Interviewer: One feature of this target stands out: a lysine on an exposed strand edge, long, positively charged and reachable from several sides. What is the target, and what surrounds that lysine?

Designer: The target is a DUF2147 domain-containing protein from Arcobacteraceae. The lysine belongs to a patch that mixes positive charges with a tyrosine and several greasy side chains, and the neighbouring strand offers its backbone for pairing. Everything we discuss, structures and outcomes alike, is computed; nothing here has been measured in a laboratory.

Interviewer: Here are the two chains, beginning with the target.
Target sequence: MKKLILYIFINLLTISSIYASNTNIKQARVIGVFDKDGNGENVQHIRKTKADYNGICFTKIVVIGDFYHTKPIVYIGKSKGIFQKQEPVYNKYKIKIGTILIYKHFNVSKGYVKITLDNKLFDYRVFVK
Starting binder, a minibinder: MLVWEQDEYEVWAMGGTLYFFRRVPGDDELFTQLMKMPIPGDRSLADATREFVREVKRVYLNQ

Co-folded model of the target and the binder:
């Protein structure tokens, strides 16, 4: 095996390790559901929304950890969320530990908020009625 | 360091800057940052804090 081929292979392995170390999601969960007018509810500690959210609505997601190229994928039932914006989130010592993300959903009728990334399930707790 | 707090709101002094944080509703451990103000070199921490808290109250607390 030529040294050049081994060198390229070693560099490819190093690049893969760097990408893997930059993606480390410890937790992702839905914390809010709200309509196009901004009316909504905190869903951190419930299993089912009190209101229904037919049509256009938004999910507010908290992610603890890091993601690099790909944001979490969020559904309400069959409605895939479209990323809108993000902001940093801090712990009680004011160290950045994660991110809040807002997703817009169209044609929502009802269903569970489902959060996945890289075929891993992070949340499937809250039913939007 | 924490220099002011009220309800879900905290003001911290870090690295020569004052930061205004708000606790995420229903979560005791998570905060978002709403405002910041560098501390002028000719102003004490106490005076800068008083001024910043006055502005925070005006903008976010209607006070």
């Amino acid at each position: 095996m030529k040294k050049l081929i081994l060198y390229i292979f070693i560099n490819l392995l190093t690049i893969s390790s760097i990408y893997a170390s930059n993606t480390n999601i410890k937790q992702a969960r839905v914390i809010g559901v709200f309509d196009k007018d901004g009316n909504g509810e905190n869903v951190q500690h419930i299993r089912k929304t009190k209101a229904d959210y037919n049509g256009i609505c938004f999910t507010k997601i908290v992610v603890i950890g890091d993601f690099y190229h790909t944001k979490p994928i969020v559904y309400i039932g069959k409605s895939k969320g479209i990323f809108q914006k993000q902001e940093p989130v801090y712990n009680k010592y004011k160290i950045k530990i994660g991110t809040i993300l807002i997703y817009k959903h169209f044609n929502v009728s009802k269903g569970y908020v489902k959060i996945t990334l890289d075929n891993k399930l992070f949340d499937y707790r809250v039913f939007v009625k | 360091m924490l220099v002011w707090e009220q309800d879900e709101y905290e003001v911290w002094a870090m690295g020569g800057t004052l930061y205004f944080f708000r606790r995420v509703p229903g979560d005791d451990e998570l905060f978002t940052q709403l405002m910041k103000m560098p501390i002028p070199g000719d102003r004490s921490l106490a005076d800068a804090t008083r001024e910043f808290v006055r502005e925070v109250k005006r903008v976010y607390l209607n006070q």

Designer: The lysine is the target's Lys94. In the starting model, the binder's Glu10 forms a salt bridge with it, while Trp12, Met14, Phe21 and Phe31 crowd around it. Phe31 also pairs backbone to backbone with the target's Tyr90. At the other end of the interface, a binder loop runs from Val24 to Glu29, where Asp27 forms a salt bridge with the target's Arg29.

Interviewer: The first candidate carries three edits: valine 24 to isoleucine, leucine 30 to proline and phenylalanine 31 to leucine. What do the old residues do?

Designer: Val24, in the loop, lightly touches the target's Ile31, Gln44, Val89 and Ile100. Leu30 rests on Val89, and Phe31 covers Asn91, Lys92 and Lys94 besides its backbone pairing. The combination is predicted to be severely damaging, so the starting design remains the current lead. The model no longer settles on one way of binding, which leaves no new contacts to read. Proline fits poorly inside a strand, and that may contribute, but the edits can't be separated.

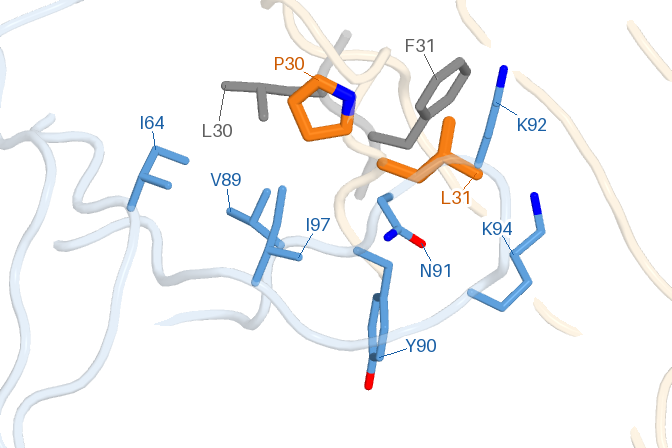
Phenylalanine 31 to leucine and leucine 30 to proline, with old side chains in gray, new ones in orange and target residues including Val89, Tyr90 and Lys94 in blue. These views use one predicted model apiece and draw its polar contacts as dashes; the description keeps to bonds found in a majority of the models.

Interviewer: Next, glutamate 10 to isoleucine together with phenylalanine 21 to leucine. Both positions face Lys94, don't they?

Designer: They do. Glu10 holds it by charge, and Phe21, one strand over, lies against both Lys94 and Tyr90 of the target. With both edits, the modelled interaction gets much weaker, and the lead stands. The binding pose is lost here too. Isoleucine cannot replace a negative charge, which probably matters, though the smaller residue at 21 could share the blame.

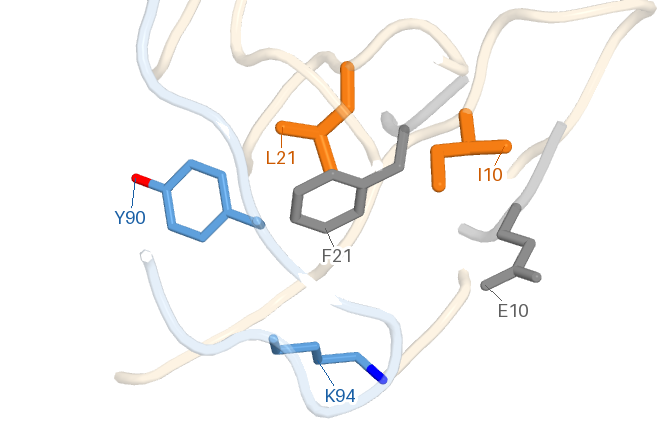
Phenylalanine 21 to leucine and glutamate 10 to isoleucine, beside the target's Tyr90 and Lys94.

Interviewer: Now a single edit, glutamate 10 to tyrosine. Could an aromatic ring do the job of the acid?

Designer: The job is that same salt bridge with the target's Lys94. By the model, this candidate is far less likely to bind, and it is set aside. No dependable placement emerges for Tyr10. Since nothing else changes, the loss belongs to this position: a neutral ring seems a poor substitute for a negative charge beside a lysine.

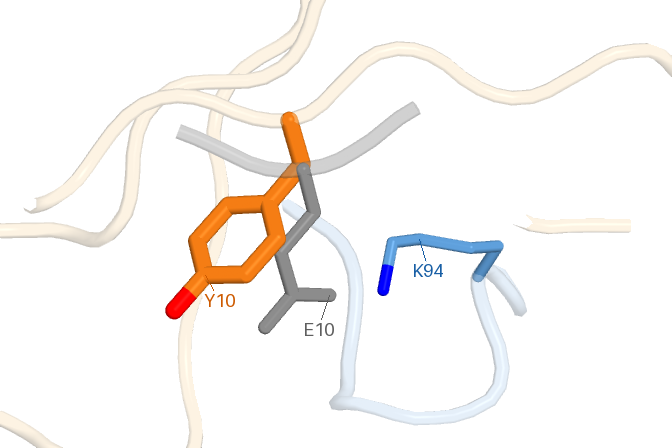
Glutamate 10 to tyrosine, beside the target's Lys94.

Interviewer: The following candidate alters three neighbours: glutamate 29 to arginine, leucine 30 to asparagine and phenylalanine 31 to leucine.

Designer: Glu29 pairs backbone to backbone with the target's Lys92, Leu30 sits on Val89, and Phe31 spans Tyr90 to Lys94. Together the edits are expected to reduce affinity drastically, and the current lead is unchanged. The model finds no trustworthy arrangement. One plausible factor is that arginine brings positive charge towards a lysine while asparagine puts a polar group where a greasy one sat, but no single edit can be held responsible.

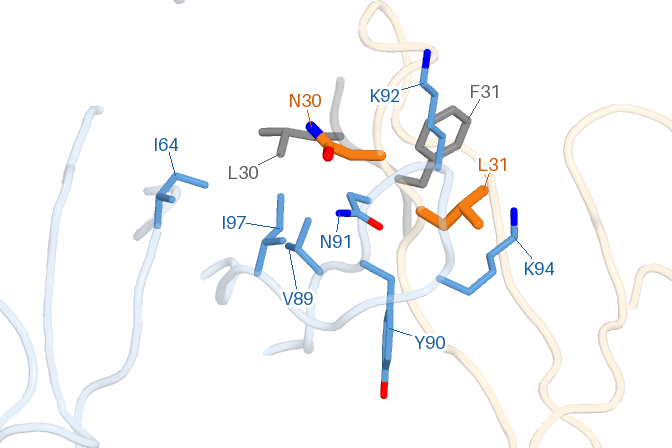
Phenylalanine 31 to leucine and leucine 30 to asparagine, near target residues including Val89, Tyr90, Lys92 and Lys94.

Interviewer: What about phenylalanine 21 to methionine, phenylalanine 31 to tyrosine and glutamine 33 to asparagine?

Designer: Phe21 covers Tyr90 and Lys94, Phe31 covers Asn91, Lys92 and Lys94, and Gln33, further along the same strand, rests on Tyr90. The candidate underperforms badly in silico, so the lead holds. This time a pose survives. Met21 keeps Tyr90 but loses Lys94; Tyr31 keeps its backbone pairing but covers only Lys92; Asn33 just grazes Tyr90. Glu10 also loses its salt bridge with Lys94, while the binder's Glu29 gains one with Lys92. The weakened hold on Lys94 is a likely reason, shared among the three edits.

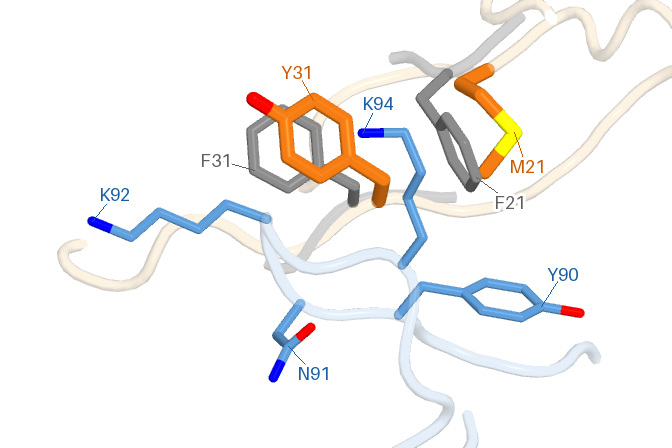
Phenylalanine 31 to tyrosine and phenylalanine 21 to methionine, near the target's Tyr90, Asn91, Lys92 and Lys94.

Interviewer: Next come glutamine 6 to lysine, glutamate 29 to aspartate and valine 59 to arginine. Are all three at the interface?

Designer: Only Glu29 is, through its backbone pairing with the target's Lys92. Gln6, on the first strand, and Val59, on the helix, have no lasting contact with the target. This candidate is predicted to be advantageous and becomes the current lead, so Lys6, Asp29 and Arg59 are carried forward. Asp29 keeps the backbone pairing, and the new residues at 6 and 59 still touch nothing steadily. Elsewhere, Leu30 gains contact with the target's Ile97, while Pro25 gives up a hydrogen bond to Asn42. These modest shifts don't clearly explain the gain.

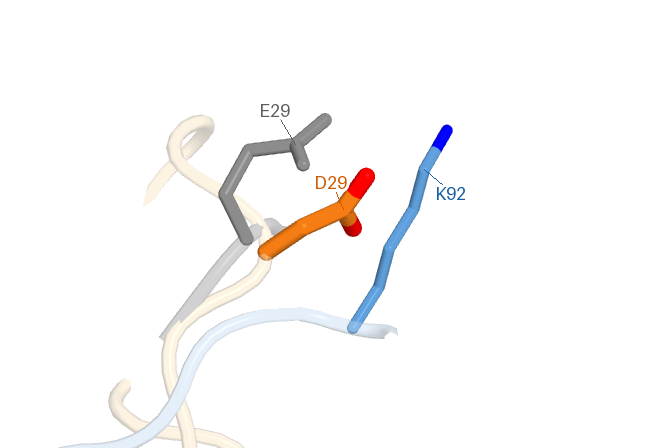
Glutamate 29 to aspartate, beside the target's Lys92.

Interviewer: On that new lead, the next candidate makes glutamate 10 to tryptophan, phenylalanine 21 to tryptophan and proline 25 to leucine.

Designer: Glu10 and Phe21 have their familiar roles at Lys94, and the backbone of Pro25 hydrogen-bonds to the target's Gln44. The result is expected to be a steep drop in affinity, and the lead stays put. The pose dissolves, so the new side chains can't be placed. Losing the acid at 10 is a reasonable suspect, with added bulk at 21 another, but the trial doesn't tell them apart.

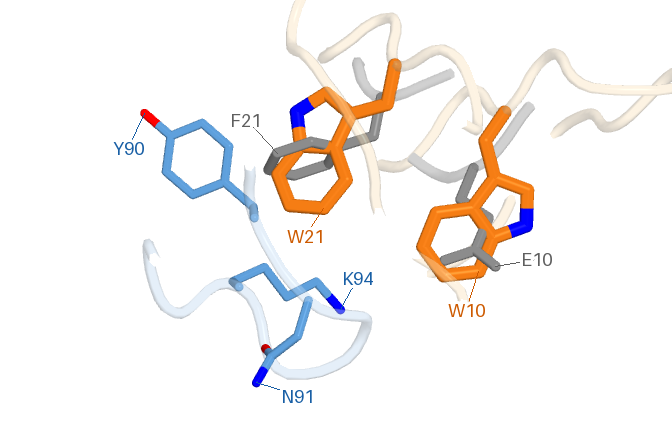
Phenylalanine 21 to tryptophan and glutamate 10 to tryptophan, near the target's Tyr90, Asn91 and Lys94.

Interviewer: Proline 25 to leucine returns, now with aspartate 29 to valine. What is at stake?

Designer: Pro25's backbone bond to Gln44 and Asp29's backbone pairing with Lys92, both on the target. In silico the pair underperforms the lead, clearly though not catastrophically, and is dropped. Leu25 now leans on the target's Ile31, and Val29 lies against Lys92, but neither recorded hydrogen bond remains. Greasy contact apparently doesn't make up for them.

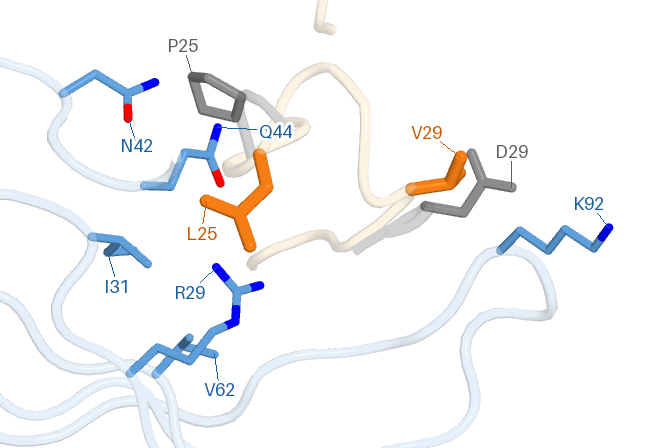
Aspartate 29 to valine and proline 25 to leucine, near target residues including Ile31, Gln44 and Lys92.

Interviewer: Then glutamate 10 to alanine, alone. That simply trims the side chain away?

Designer: Yes, and with it the group that forms the salt bridge to the target's Lys94. The edit is predicted to be highly damaging, and Glu10 stays in the lead. Ala10 has no steady contact with the target. As the only change, it points directly at the missing acid as the likely cause.

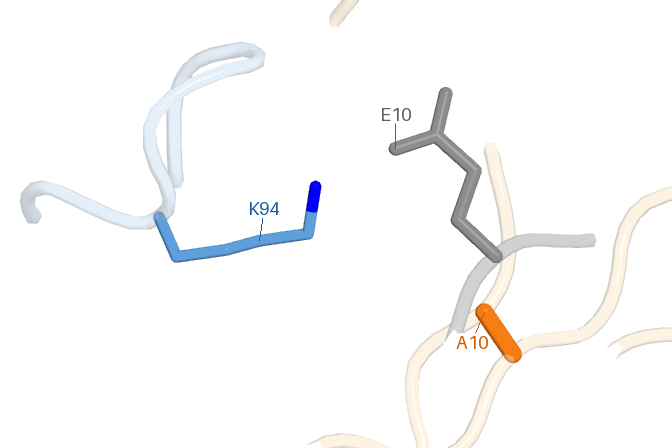
Glutamate 10 to alanine, beside the target's Lys94.

Interviewer: Does reversing the charge tell us more? This candidate has glutamate 10 to arginine, plus phenylalanine 31 to leucine.

Designer: The old pair combines the charge contact at Lys94 with the broad aromatic cover over Asn91, Lys92 and Lys94. Once both are replaced, the modelled interaction becomes far weaker, and the lead is kept. No reliable pose is left. Arginine would be expected to repel a lysine, although the loss of the ring at 31 is mixed in.

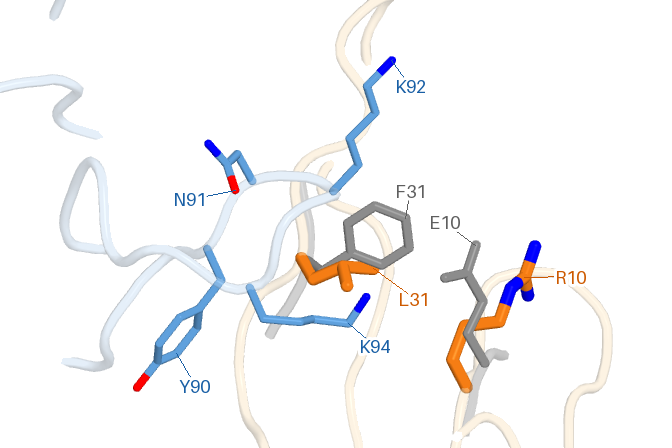
Phenylalanine 31 to leucine and glutamate 10 to arginine, near the target's Tyr90, Asn91, Lys92 and Lys94.

Interviewer: Back to the loop: aspartate 28 to serine. Does this acid have a partner too?

Designer: In the lead it forms a salt bridge with the target's Arg29. The swap is predicted to be tolerated, about level with the lead, which is left as it was. Ser28 has no steady contact of its own. So this salt bridge seems to add little, perhaps because the neighbouring Asp27 also reaches Arg29.

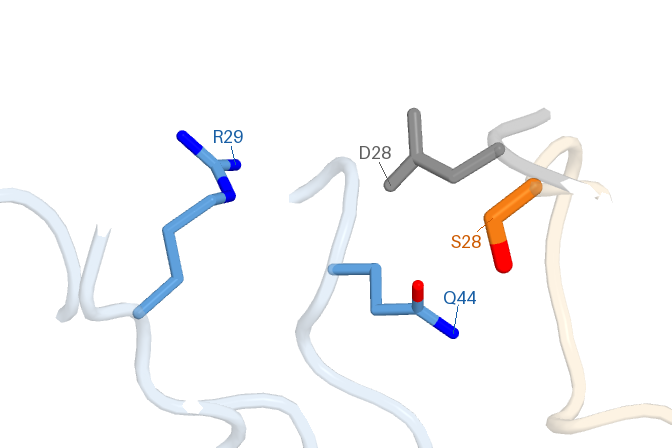
Aspartate 28 to serine, near the target's Arg29 and Gln44.

Interviewer: Next, methionine 14 to leucine with tyrosine 19 to lysine.

Designer: Met14 rests against the target's Lys94, while Tyr19, on the third strand, has no lasting contact. The pair outperforms the lead in silico and replaces it, so Leu14 and Lys19 are carried forward. Leu14 still rests against Lys94 and Lys19 remains free of the target. The contacts hardly change, so they don't account for the improvement or say which edit brings it.

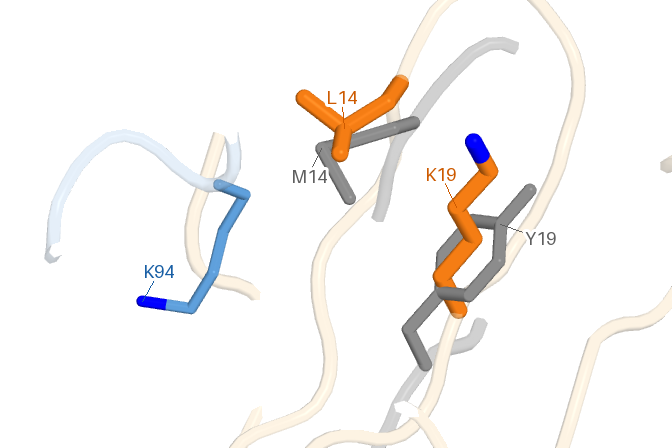
Methionine 14 to leucine and tyrosine 19 to lysine, with the target's Lys94.

Interviewer: With those in place, phenylalanine 21 to leucine is tried beside aspartate 29 to alanine.

Designer: Phe21 covers the target's Tyr90 and Lys94; Asp29 pairs through its backbone with Lys92. By the model, the double edit is much less likely to bind, and the lead survives. The pose is no longer dependable. Leucine is smaller than phenylalanine and lacks the ring, which may weaken the cover over Tyr90 and Lys94, but the change at 29 came along with it.

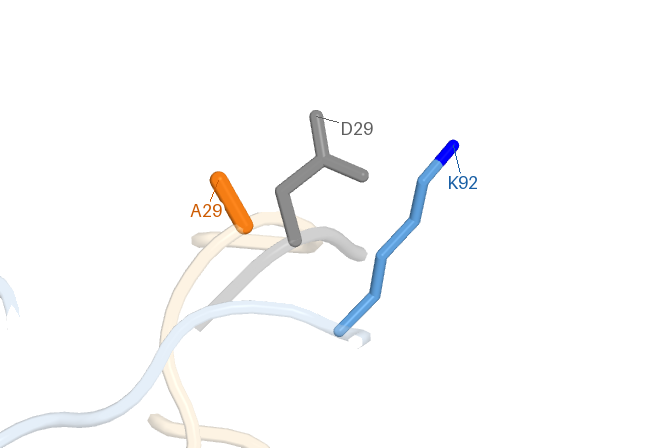
Aspartate 29 to alanine, with the variant laid onto the earlier design's pose, beside the target's Lys92.

Interviewer: Phenylalanine 31 to isoleucine now stands alone. Is a greasy residue enough there?

Designer: Phe31 pairs with Tyr90's backbone and spreads over the target's Asn91, Lys92 and Lys94. Isoleucine is expected to reduce affinity severely, so phenylalanine stays. Nothing reliable can be read for Ile31. With no other edit involved, the inference is that this spot needs the broad, flat ring and not just greasiness.

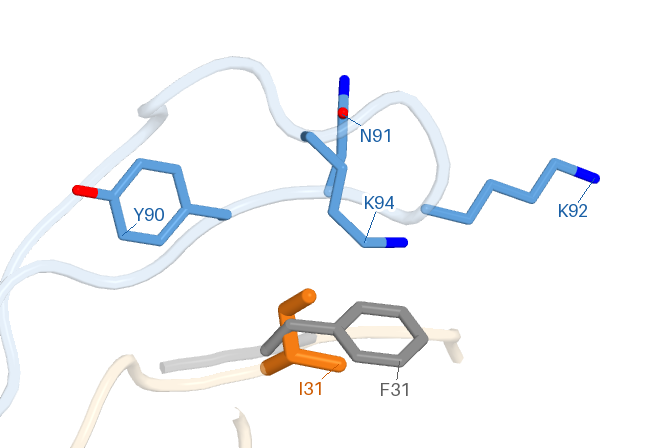
Phenylalanine 31 to isoleucine, near the target's Tyr90, Asn91, Lys92 and Lys94.

Interviewer: And aspartate 29 to tryptophan, also alone?

Designer: Asp29's recorded contact is the backbone pairing with the target's Lys92. The larger residue is predicted to be damaging, plainly but not extremely, and the lead is retained. Trp29 keeps that pairing and even lies against Lys92. Extra contact therefore doesn't help here; losing a negative charge close to a lysine may be part of the reason.

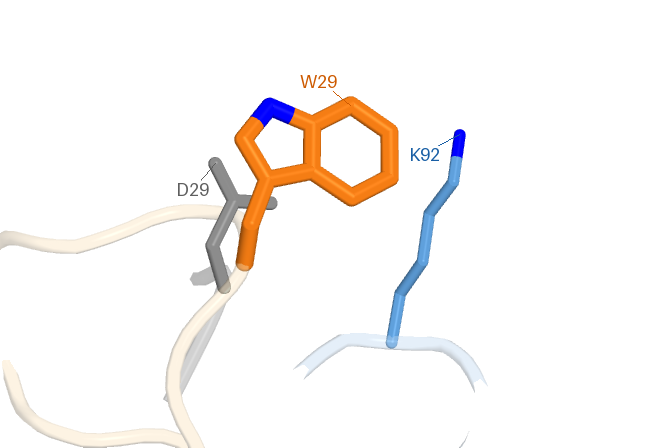
Aspartate 29 to tryptophan, beside the target's Lys92.

Interviewer: The loop again: proline 25 to leucine with aspartate 27 to glutamine.

Designer: Pro25's backbone bonds to the target's Gln44, and Asp27 forms the salt bridge with Arg29. The modelled interaction weakens, and the lead doesn't change. Leu25 only brushes the target's Asn42. Gln27 hydrogen-bonds to Gln44 but, being neutral, can't keep the salt bridge, a probable cost that the edit at 25 prevents us from isolating.

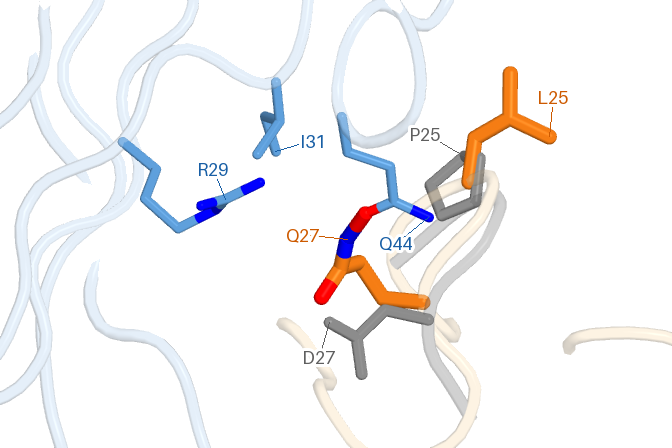
Proline 25 to leucine and aspartate 27 to glutamine, near the target's Arg29, Ile31 and Gln44.

Interviewer: This candidate puts methionine back at 14, as leucine 14 to methionine, and adds glycine 26 to asparagine.

Designer: Leu14 rests on the target's Lys94, and Gly26 makes only passing contact with Asn42 and Gln44. The combination is less likely to bind than the lead, by the model, and goes no further. Met14 still reaches Lys94. Asn26 gains contact with Asn42 and a backbone hydrogen bond to Gln44, yet the neighbouring Asp27 loses its salt bridge with Arg29. That loss may outweigh the gains, though the edit at 14 is also in play.

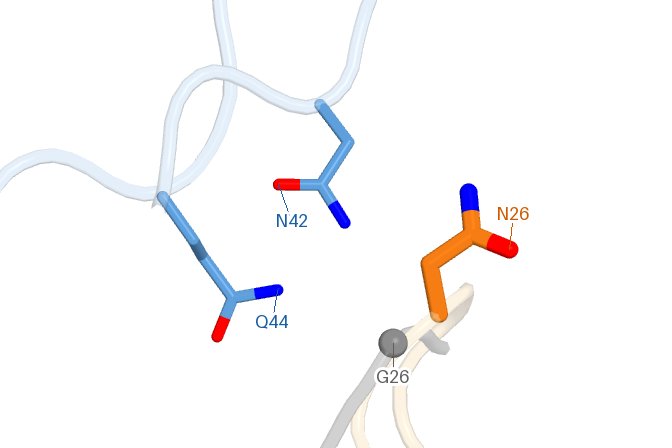
Glycine 26 to asparagine, near the target's Asn42 and Gln44.

Interviewer: Now aspartate 27 to glutamate: the same charge on a longer side chain.

Designer: Asp27 holds the target's Arg29 through its salt bridge. The edit is expected to enhance affinity, and Glu27 enters the lead. It keeps the salt bridge and also hydrogen-bonds to, and rests against, the target's Gln44. Leu30 gives up its contact with Ile97, evidently an acceptable price. The extra length probably lets one side chain serve both partners.

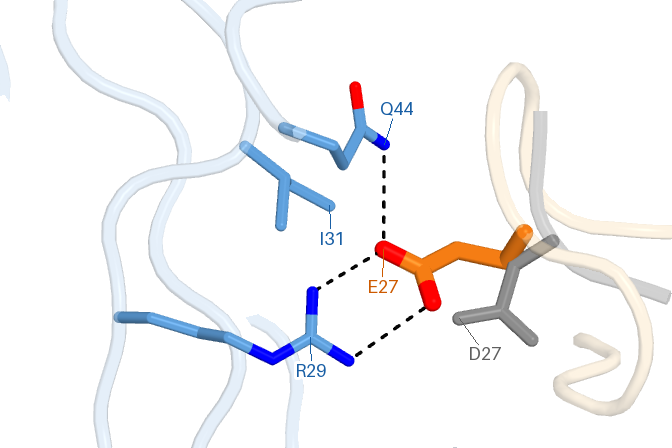
Aspartate 27 to glutamate, near the target's Arg29, Ile31 and Gln44.

Interviewer: So where does the lead end up?

Designer: That candidate is the overall best, and the model ranks it far ahead of the starting design. It carries Lys6, Leu14, Lys19, Glu27, Asp29 and Arg59.
Final binder: MLVWEKDEYEVWALGGTLKFFRRVPGEDDLFTQLMKMPIPGDRSLADATREFVREVKRRYLNQ

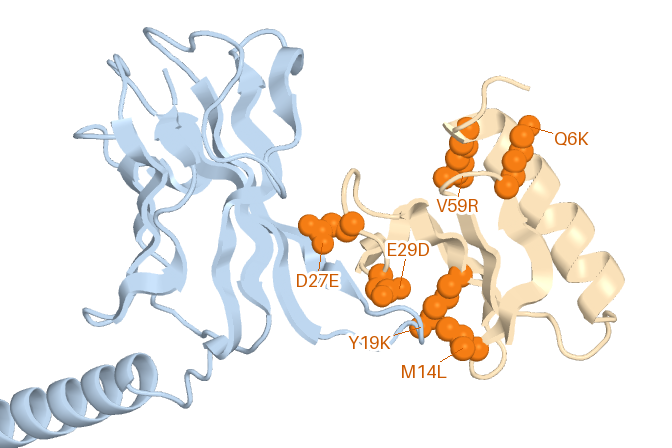
The whole final complex, with the target in pale blue, the binder in pale orange and the side chains that differ from the start as orange spheres.

Interviewer: What, then, does this target want from a binder?

Designer: The predictions favor an acid facing the target's Lys94. At binder position 10, alanine and tyrosine each fail badly on their own, and isoleucine, tryptophan and arginine fail in combinations. They also favor phenylalanine at 31, where isoleucine alone is sharply worse; leucine and tyrosine do poorly too, but always in company. Phenylalanine at 21 looks worth keeping over leucine, methionine or tryptophan, with the same caution.

Interviewer: And the loop?

Designer: An acid at 27 suits the target's Arg29, and glutamate is preferred to aspartate because it also reaches Gln44. Position 28 is forgiving: serine does about as well as aspartate. At 29, aspartate sits in the best design, tryptophan alone is worse, and valine, alanine and arginine appear only in losing combinations. Proline at 25 is the safer choice, since every candidate with leucine there loses ground, though never as a lone edit.

Interviewer: What should a designer avoid?

Designer: Trading charge for grease opposite the lysine or arginine, and assuming that more contact means better predicted binding. Tryptophan at 29 argues against that. Leucine at 14 and the positive residues at 6, 19 and 59 arrive in favorable combinations, but their individual worth is unresolved and the contacts don't explain it.